The target was peptidyl-tRNA hydrolase, with this sequence: MVEYKQCIIIRDDLKLSKGKLAVQVAHAAVSAAEWASRSDLENWKEGGQKKVVLRVEKLQDLFELKEKARREGLSTALITDAGLTEIAPGTVTVLGIGPARADYIDKVTGNLKLV

The starting binder was a nanobody, numbered sequentially along its chain: QVQLQESGGGLVQAGGSLRLSCAASGYTKKAFFEAWYRQAPGKEREFVAAIDKNGQPVYADSVKGRFTISRDNAKNTVYLQMNSLKPEDTAVYYCAAFVAYGYQLIVYWGQGTQVTVSS

Structure prediction before any mutation:
Amino acid sequence: MVEYKQCIIIRDDLKLSKGKLAVQVAHAAVSAAEWASRSDLENWKEGGQKKVVLRVEKLQDLFELKEKARREGLSTALITDAGLTEIAPGTVTVLGIGPARADYIDKVTGNLKLV
Amino acid sequence: QVQLQESGGGLVQAGGSLRLSCAASGYTKKAFFEAWYRQAPGKEREFVAAIDKNGQPVYADSVKGRFTISRDNAKNTVYLQMNSLKPEDTAVYYCAAFVAYGYQLIVYWGQGTQVTVSS
């Protein structure tokens, strides 16, 4: 059986409250899913909407991952904290990737650490 | 409909300098970030530098200390000053604008400008 998942990437260098981080992760999940193909979205939902939250060190890692995901044909969403109108790197909080087949996702995120 | 036009690319000898420009038009909202990416033949497009609306920059490790990103808000133009150029900097350089729509950033790309650094 082909497994589907969505990966959500947070930044270790941000110090967000638990509540704020949770909302940012939720934004990423919804937004990235909206960009997924209908087939990927439906298969993921039927399989239980598996989500994995992973971490990177800094903002530029999110930019690099987004480009890598684009090259692999994966949906993405970069999320900003709209309640913080800060202009520093902290305003880009989370990257969502997928949903898509887990093996395609793993090409982009397989080396990243779990939260 | 954001439109980005790169310029300033060309041929330069190793150790030399170039300044790239990215002129933006058609903004309905100001970009959260402008950024430069590059792609060498047969390689992945990679991040080079970004600048936020307050002028705070972020650089890839491979260009820190050699490249400087800046913005002229009056001209709606972002610059990439590239010093101490090396043959491995040879690539098509793309400008990107990240525009916020609610909590999500949408990226717009320029067409690219070629930079060739001869040894």

Every structure described here, and every gain, loss or lack of change in binding, was a computed estimate rather than a measurement.

The starting nanobody served as the reference, the best design so far, on which swaps were made and against which they were judged. The first design carried V58->I in CDR2, where the valine rested against target Q60. Computed binding stayed about level, and the swap was not kept. The isoleucine touched target P89 instead, so the extra methyl group apparently traded one contact for another of similar worth.

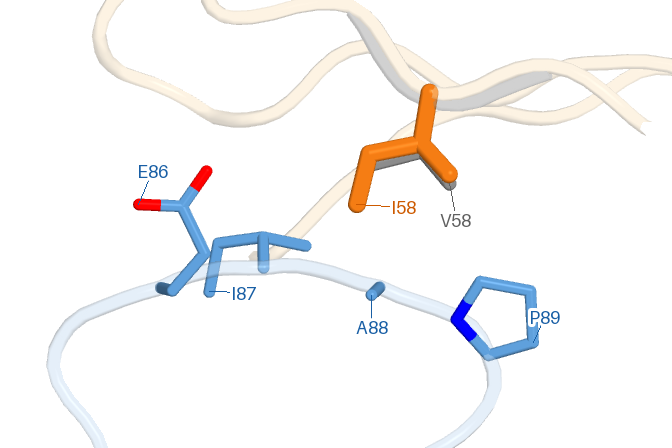
V58->I near target I87, A88 and P89, with the old binder laid onto the new pose, the old side chain gray, the new one orange and target residues blue. In every panel, a dashed line is a polar contact in that particular model; only those that persist from model to model count as bonds in the text.

The swap L105->R changed a CDR3 leucine that packed against target L78 and V92 and shared a backbone hydrogen bond with L78. It was predicted to impair binding. The binder could no longer be placed reliably, probably because a long, charged side chain suited this nonpolar patch poorly.

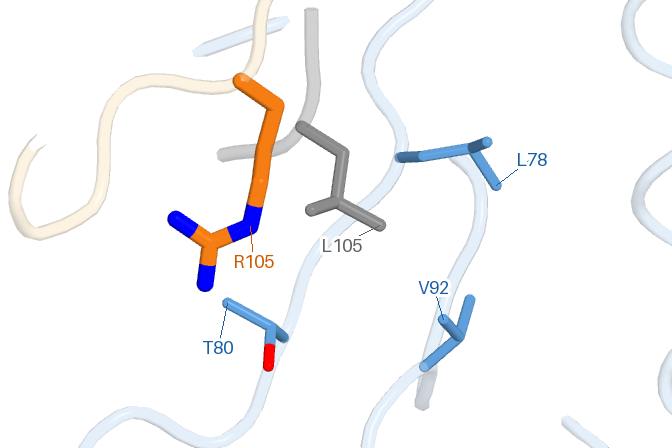
L105->R overlaid on the reference pose, beside target L78, T80 and V92.

In CDR1, F32->L replaced a ring that lay against target T80 and T91. Computed binding hardly moved, and the reference stood. The leucine still reached T80 but not T91, which suggested that the ring's extra reach contributed little.

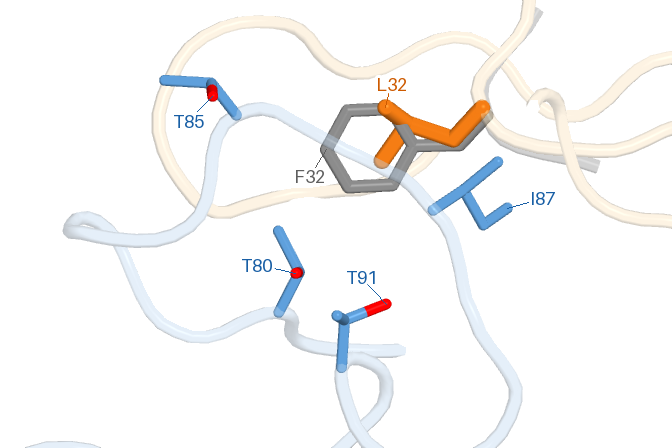
F32->L with target T80, T85, I87 and T91.

Y103->W enlarged a CDR3 residue that touched target H27 and I79 and was hydrogen-bonded, backbone to backbone, with target T80. Predicted binding was essentially unchanged, so the tyrosine stayed. Tryptophan kept H27 and the backbone bond but lost I79, while binder F32 picked up target G90. A bigger ring seemed to offer no net advantage.

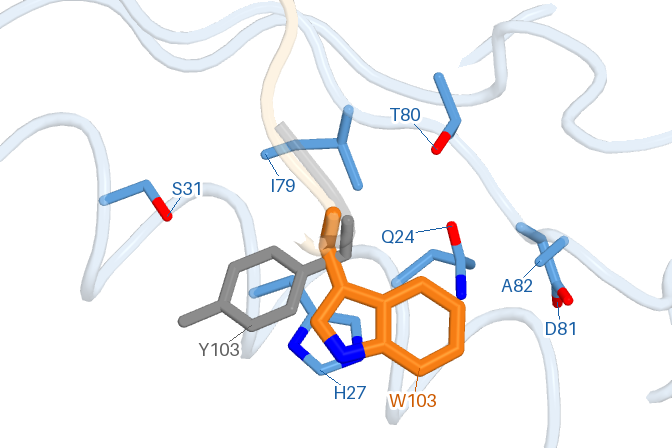
Y103->W among target H27, S31, I79 and T80.

The next design, I106->V, shortened a CDR3 side chain that had no lasting contact with the target. Computed binding was much as before, and the swap was set aside. Valine made no lasting contact either, although binder V58 now touched target P89.

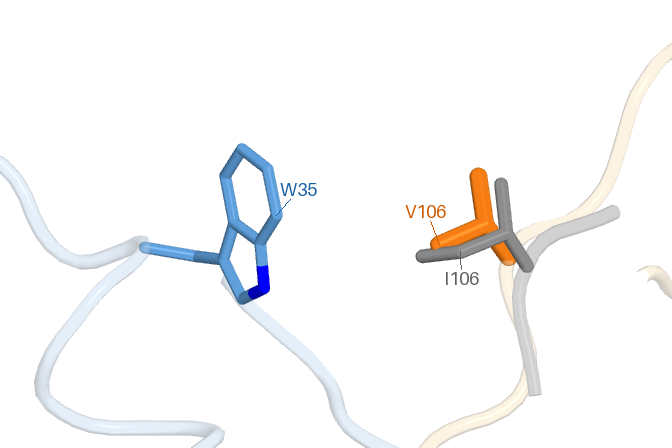
I106->V shown with target W35.

L105->W put a bulky aromatic group in place of the leucine lying on target L78 and V92. Computed binding went down, and no dependable pose emerged. Since both arginine and tryptophan fared poorly here, the site probably called for leucine's modest size and shape as well as its nonpolar character.

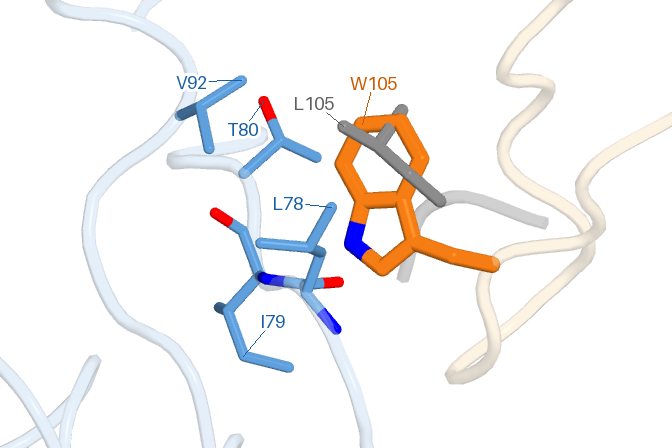
L105->W overlaid on the reference pose, near target L78, I79, T80 and V92.

One design combined F33->S, A50->G and D52->G. In CDR1, F33 packed against target F63 and V92, while in CDR2, A50 grazed target F63 and D52 grazed target P89. The set was predicted to impair binding and left the binder's position uncertain. Losing the nonpolar ring was a plausible cause, as was loosening CDR2 with glycines, but their effects could not be separated.

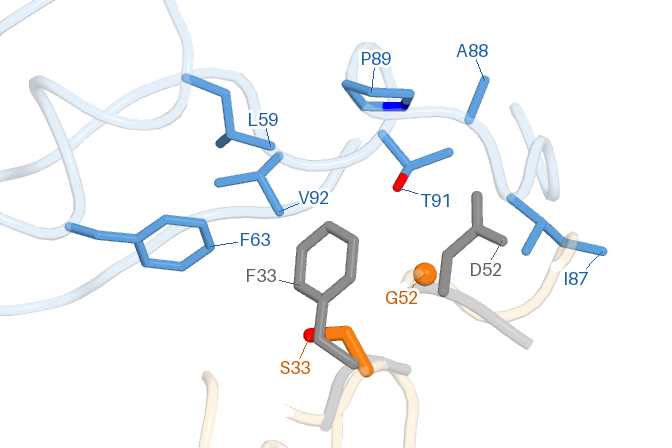
F33->S and D52->G overlaid on the reference pose, with target F63, P89 and V92.

Another grouped F33->E, Y59->F and F98->W. Besides the contacts of F33 with target F63 and V92, this involved binder Y59, whose backbone hydrogen-bonded to target Q60, and binder F98, which leaned on target L78. Computed binding fell, with no trustworthy pose to inspect. A carboxylate on a nonpolar surface or crowding by tryptophan might have been responsible, though no single swap could be blamed.

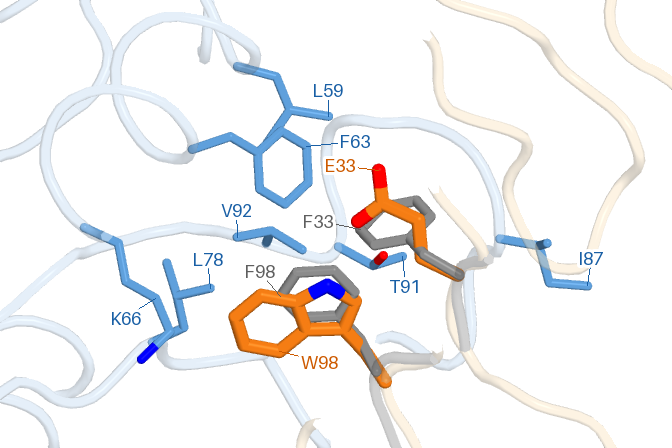
F33->E and F98->W overlaid on the reference pose, with target F63, K66, L78 and V92.

The swaps F32->L, F33->I and Y103->V together turned aromatic side chains into aliphatic ones. F32 had touched target T80 and T91, F33 target F63 and V92, and Y103 target H27 and I79. Computed binding went up, and this design became the reference.

Binder L32 now met target T80 and G90, while I33 and V103 preserved their predecessors' contacts, including the backbone bond to T80. Binder Q104 also gained packing against target W35. Smaller nonpolar groups may have let the loops settle more snugly. F32->L alone had been neutral, but the gain could be assigned only to the combination.

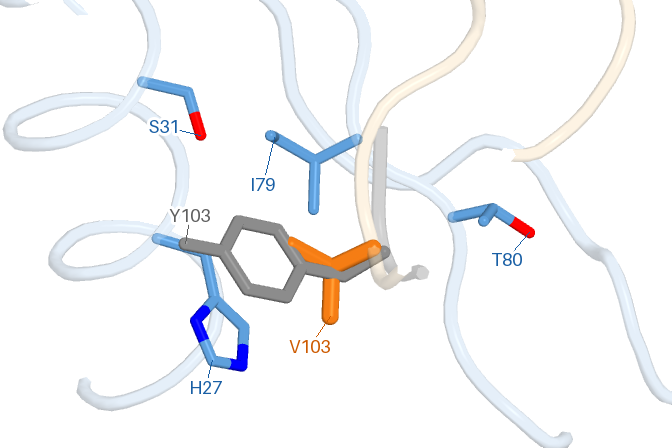
Y103->V with target H27, S31, I79 and T80.

On this reference, V103->Y, Q104->I and L105->W rewrote a stretch of CDR3. V103 contacted target H27, I79 and T80; Q104 hydrogen-bonded to target W35 and packed against W35 and A77; L105 lay on target L78 and T80. Computed binding dropped sharply, and the complex could not be modelled with confidence. L105->W had already been unfavorable alone and likely contributed, perhaps along with the loss of the glutamine's hydrogen bond.

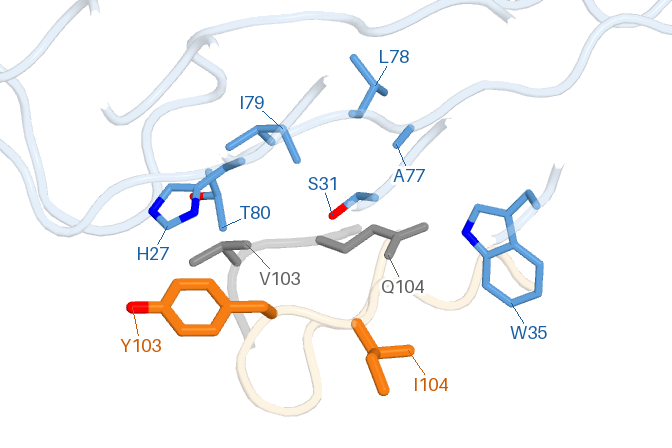
Q104->I and V103->Y overlaid on the reference pose, near target H27, W35, A77 and I79.

The single swap Q104->V replaced the glutamine that engaged target W35 and A77. This was predicted to impair binding. Valine only brushed target S31, L78 and I79, and a new backbone hydrogen bond between binder R45 and target R71 did not make up the difference. Valine presumably lacked both the length and the polar amide needed to engage W35.

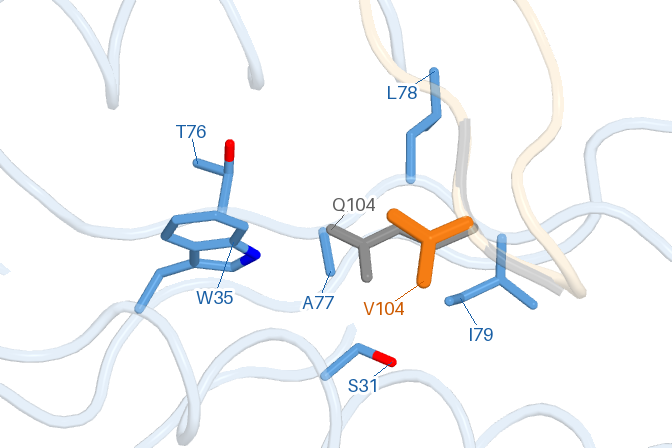
Q104->V among target S31, W35, A77, L78 and I79.

F98->S changed a CDR3 ring that, in the current reference, sat against target F63 and L78. Computed binding went down steeply, and no reliable pose remained. A small hydroxyl side chain could hardly cover those hydrophobic residues, so F98 appeared to be a central anchor.

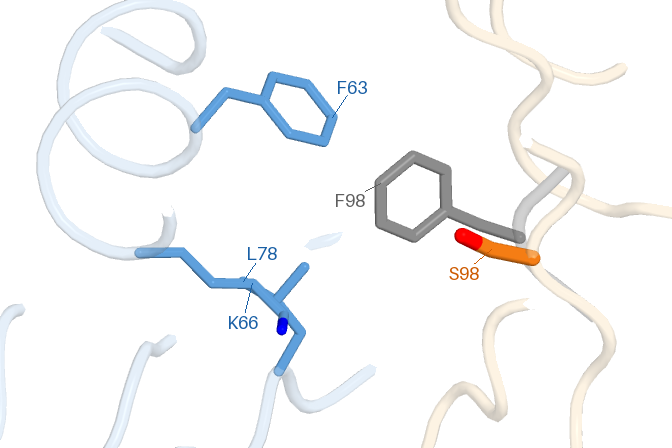
F98->S beside target F63, K66 and L78.

With V103->S, a polar group took the place of the valine touching target H27 and I79. The result was a decline in computed binding. Serine retained the backbone bond to target T80, still touched H27 and even hydrogen-bonded to it, but lost I79. Nonpolar contact with I79 seemed to be worth more than the added hydrogen bond.

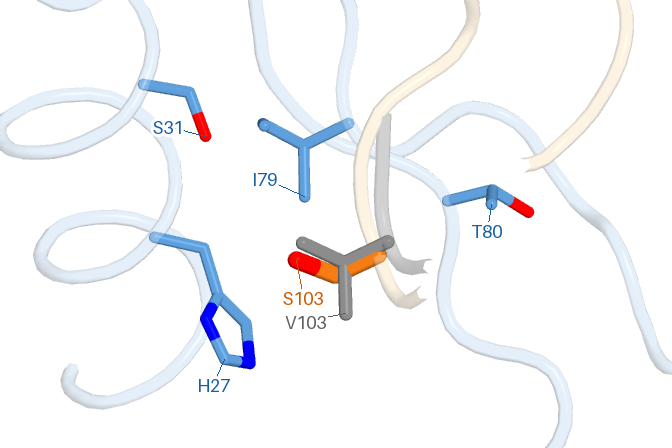
V103->S with target H27, S31, I79 and T80.

A further design joined N54->W, V103->S and Q104->W. N54 in CDR2 had no regular partner on the target, whereas V103 lay on target H27 and I79, and Q104 on target W35 and A77. The combination was predicted to impair binding severely, and its placement was unresolved. The serine had been costly alone, and replacing the amide at 104 may have added to that; the role of N54->W remained unknown.

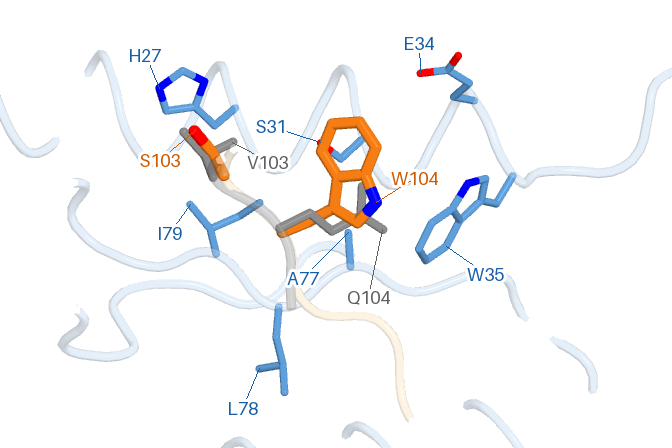
Q104->W and V103->S near target H27, S31, W35 and I79.

V58->Q returned to the CDR2 valine, which in this reference nestled against target L59 and F63. Computed binding fell a long way, and the model gave no convincing arrangement. Isoleucine had been tolerated here in the starting design, so the likely problem was a polar amide facing hydrophobic neighbors.

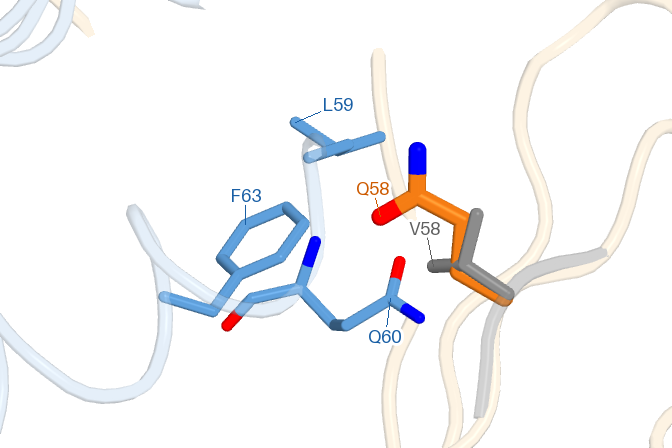
V58->Q overlaid on the reference pose, beside target L59, Q60 and F63.

I106->V was then tried on the current reference, where the isoleucine lightly touched target W35. This time computed binding went down. Valine held no steady contact, and binder Q104 lost its packing against target W35 and A77. Isoleucine may have helped position its neighbor, which would explain why the same swap was neutral before Q104 had that packing to lose.

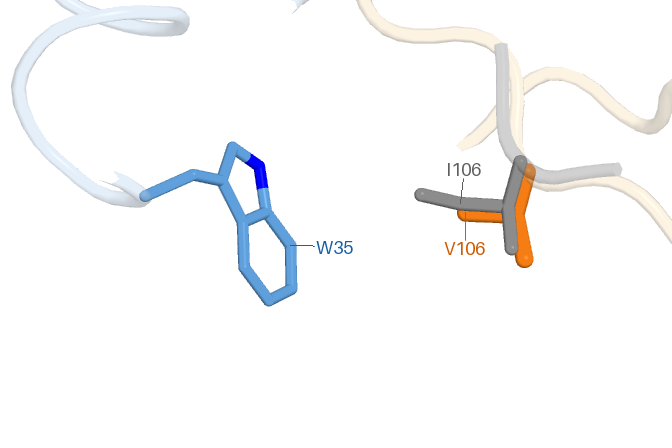
I106->V shown with target W35.

E34->M exchanged a charged CDR1 residue, one with no persistent target contact, for a nonpolar one. Computed binding rose markedly, making this design the new reference. Methionine had no persistent contact either. Binder V103 gained a further backbone hydrogen bond to target T80, while L32 lost target G90 and Q104 lost its packing on target W35 and A77. These contacts did not explain so large a gain. Possibly methionine fitted better within the nanobody and supported its binding loops.

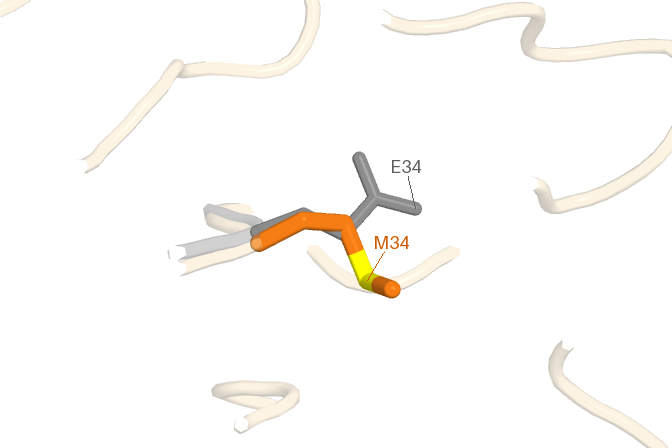
E34->M in the binder, with no target residue near enough to be drawn.

V107->D introduced a negative charge at a CDR3 position where valine had no stable contact with the target. The swap was predicted to improve binding and was carried forward. Aspartate formed a salt bridge with target K66, the probable source of the gain, as it paired with a charge bordering the hydrophobic patch.

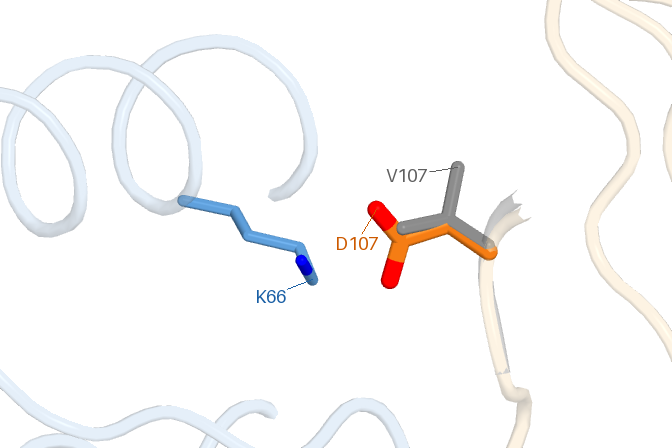
V107->D with target K66.

That design was the best overall. It carried F32->L, F33->I, E34->M, Y103->V and V107->D, its interface was modelled with confidence, and its computed binding was far above that of the starting nanobody.

Its sequence was: QVQLQESGGGLVQAGGSLRLSCAASGYTKKALIMAWYRQAPGKEREFVAAIDKNGQPVYADSVKGRFTISRDNAKNTVYLQMNSLKPEDTAVYYCAAFVAYGVQLIDYWGQGTQVTVSS

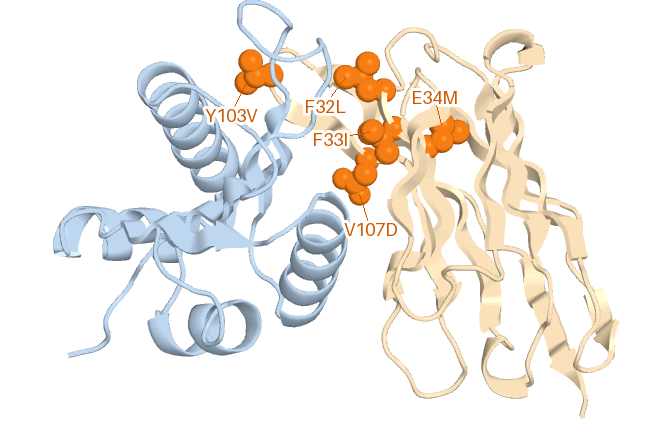
The whole final complex, with the target pale blue, the binder pale orange and side chains that differ from the start as orange spheres.

Taken together, the predictions favored a binder that covered the target's hydrophobic surface at L59, F63, L78 and V92 with nonpolar side chains of fitting size. On the binder, that meant phenylalanine at 98, leucine at 105, a small aliphatic residue at 58 and a hydrophobic one such as isoleucine at 33, with F47 and A50 also lying against target F63. CDR3 was held to the backbone of target L78 and T80 through positions 105 and 103, and valine at 103 sufficed to reach target H27 and I79.

Around that core, the predictions favored polar groups with specific partners: glutamine at 104 for target W35 and aspartate at 107 for target K66. The final model also paired binder R45 with target E67 and the backbone of binder Y59 with target Q60, though neither was tested in isolation. Residues with little direct contact mattered too, with methionine preferred over glutamate at 34 and, depending on the background, isoleucine over valine at 106. The swaps to avoid, by these predictions, were polar or charged groups at 58, 98, 103 and 105, an oversized ring at 105 and loss of the amide at 104. Polar residues at 33 also looked unfavorable, although they were tried only alongside other swaps.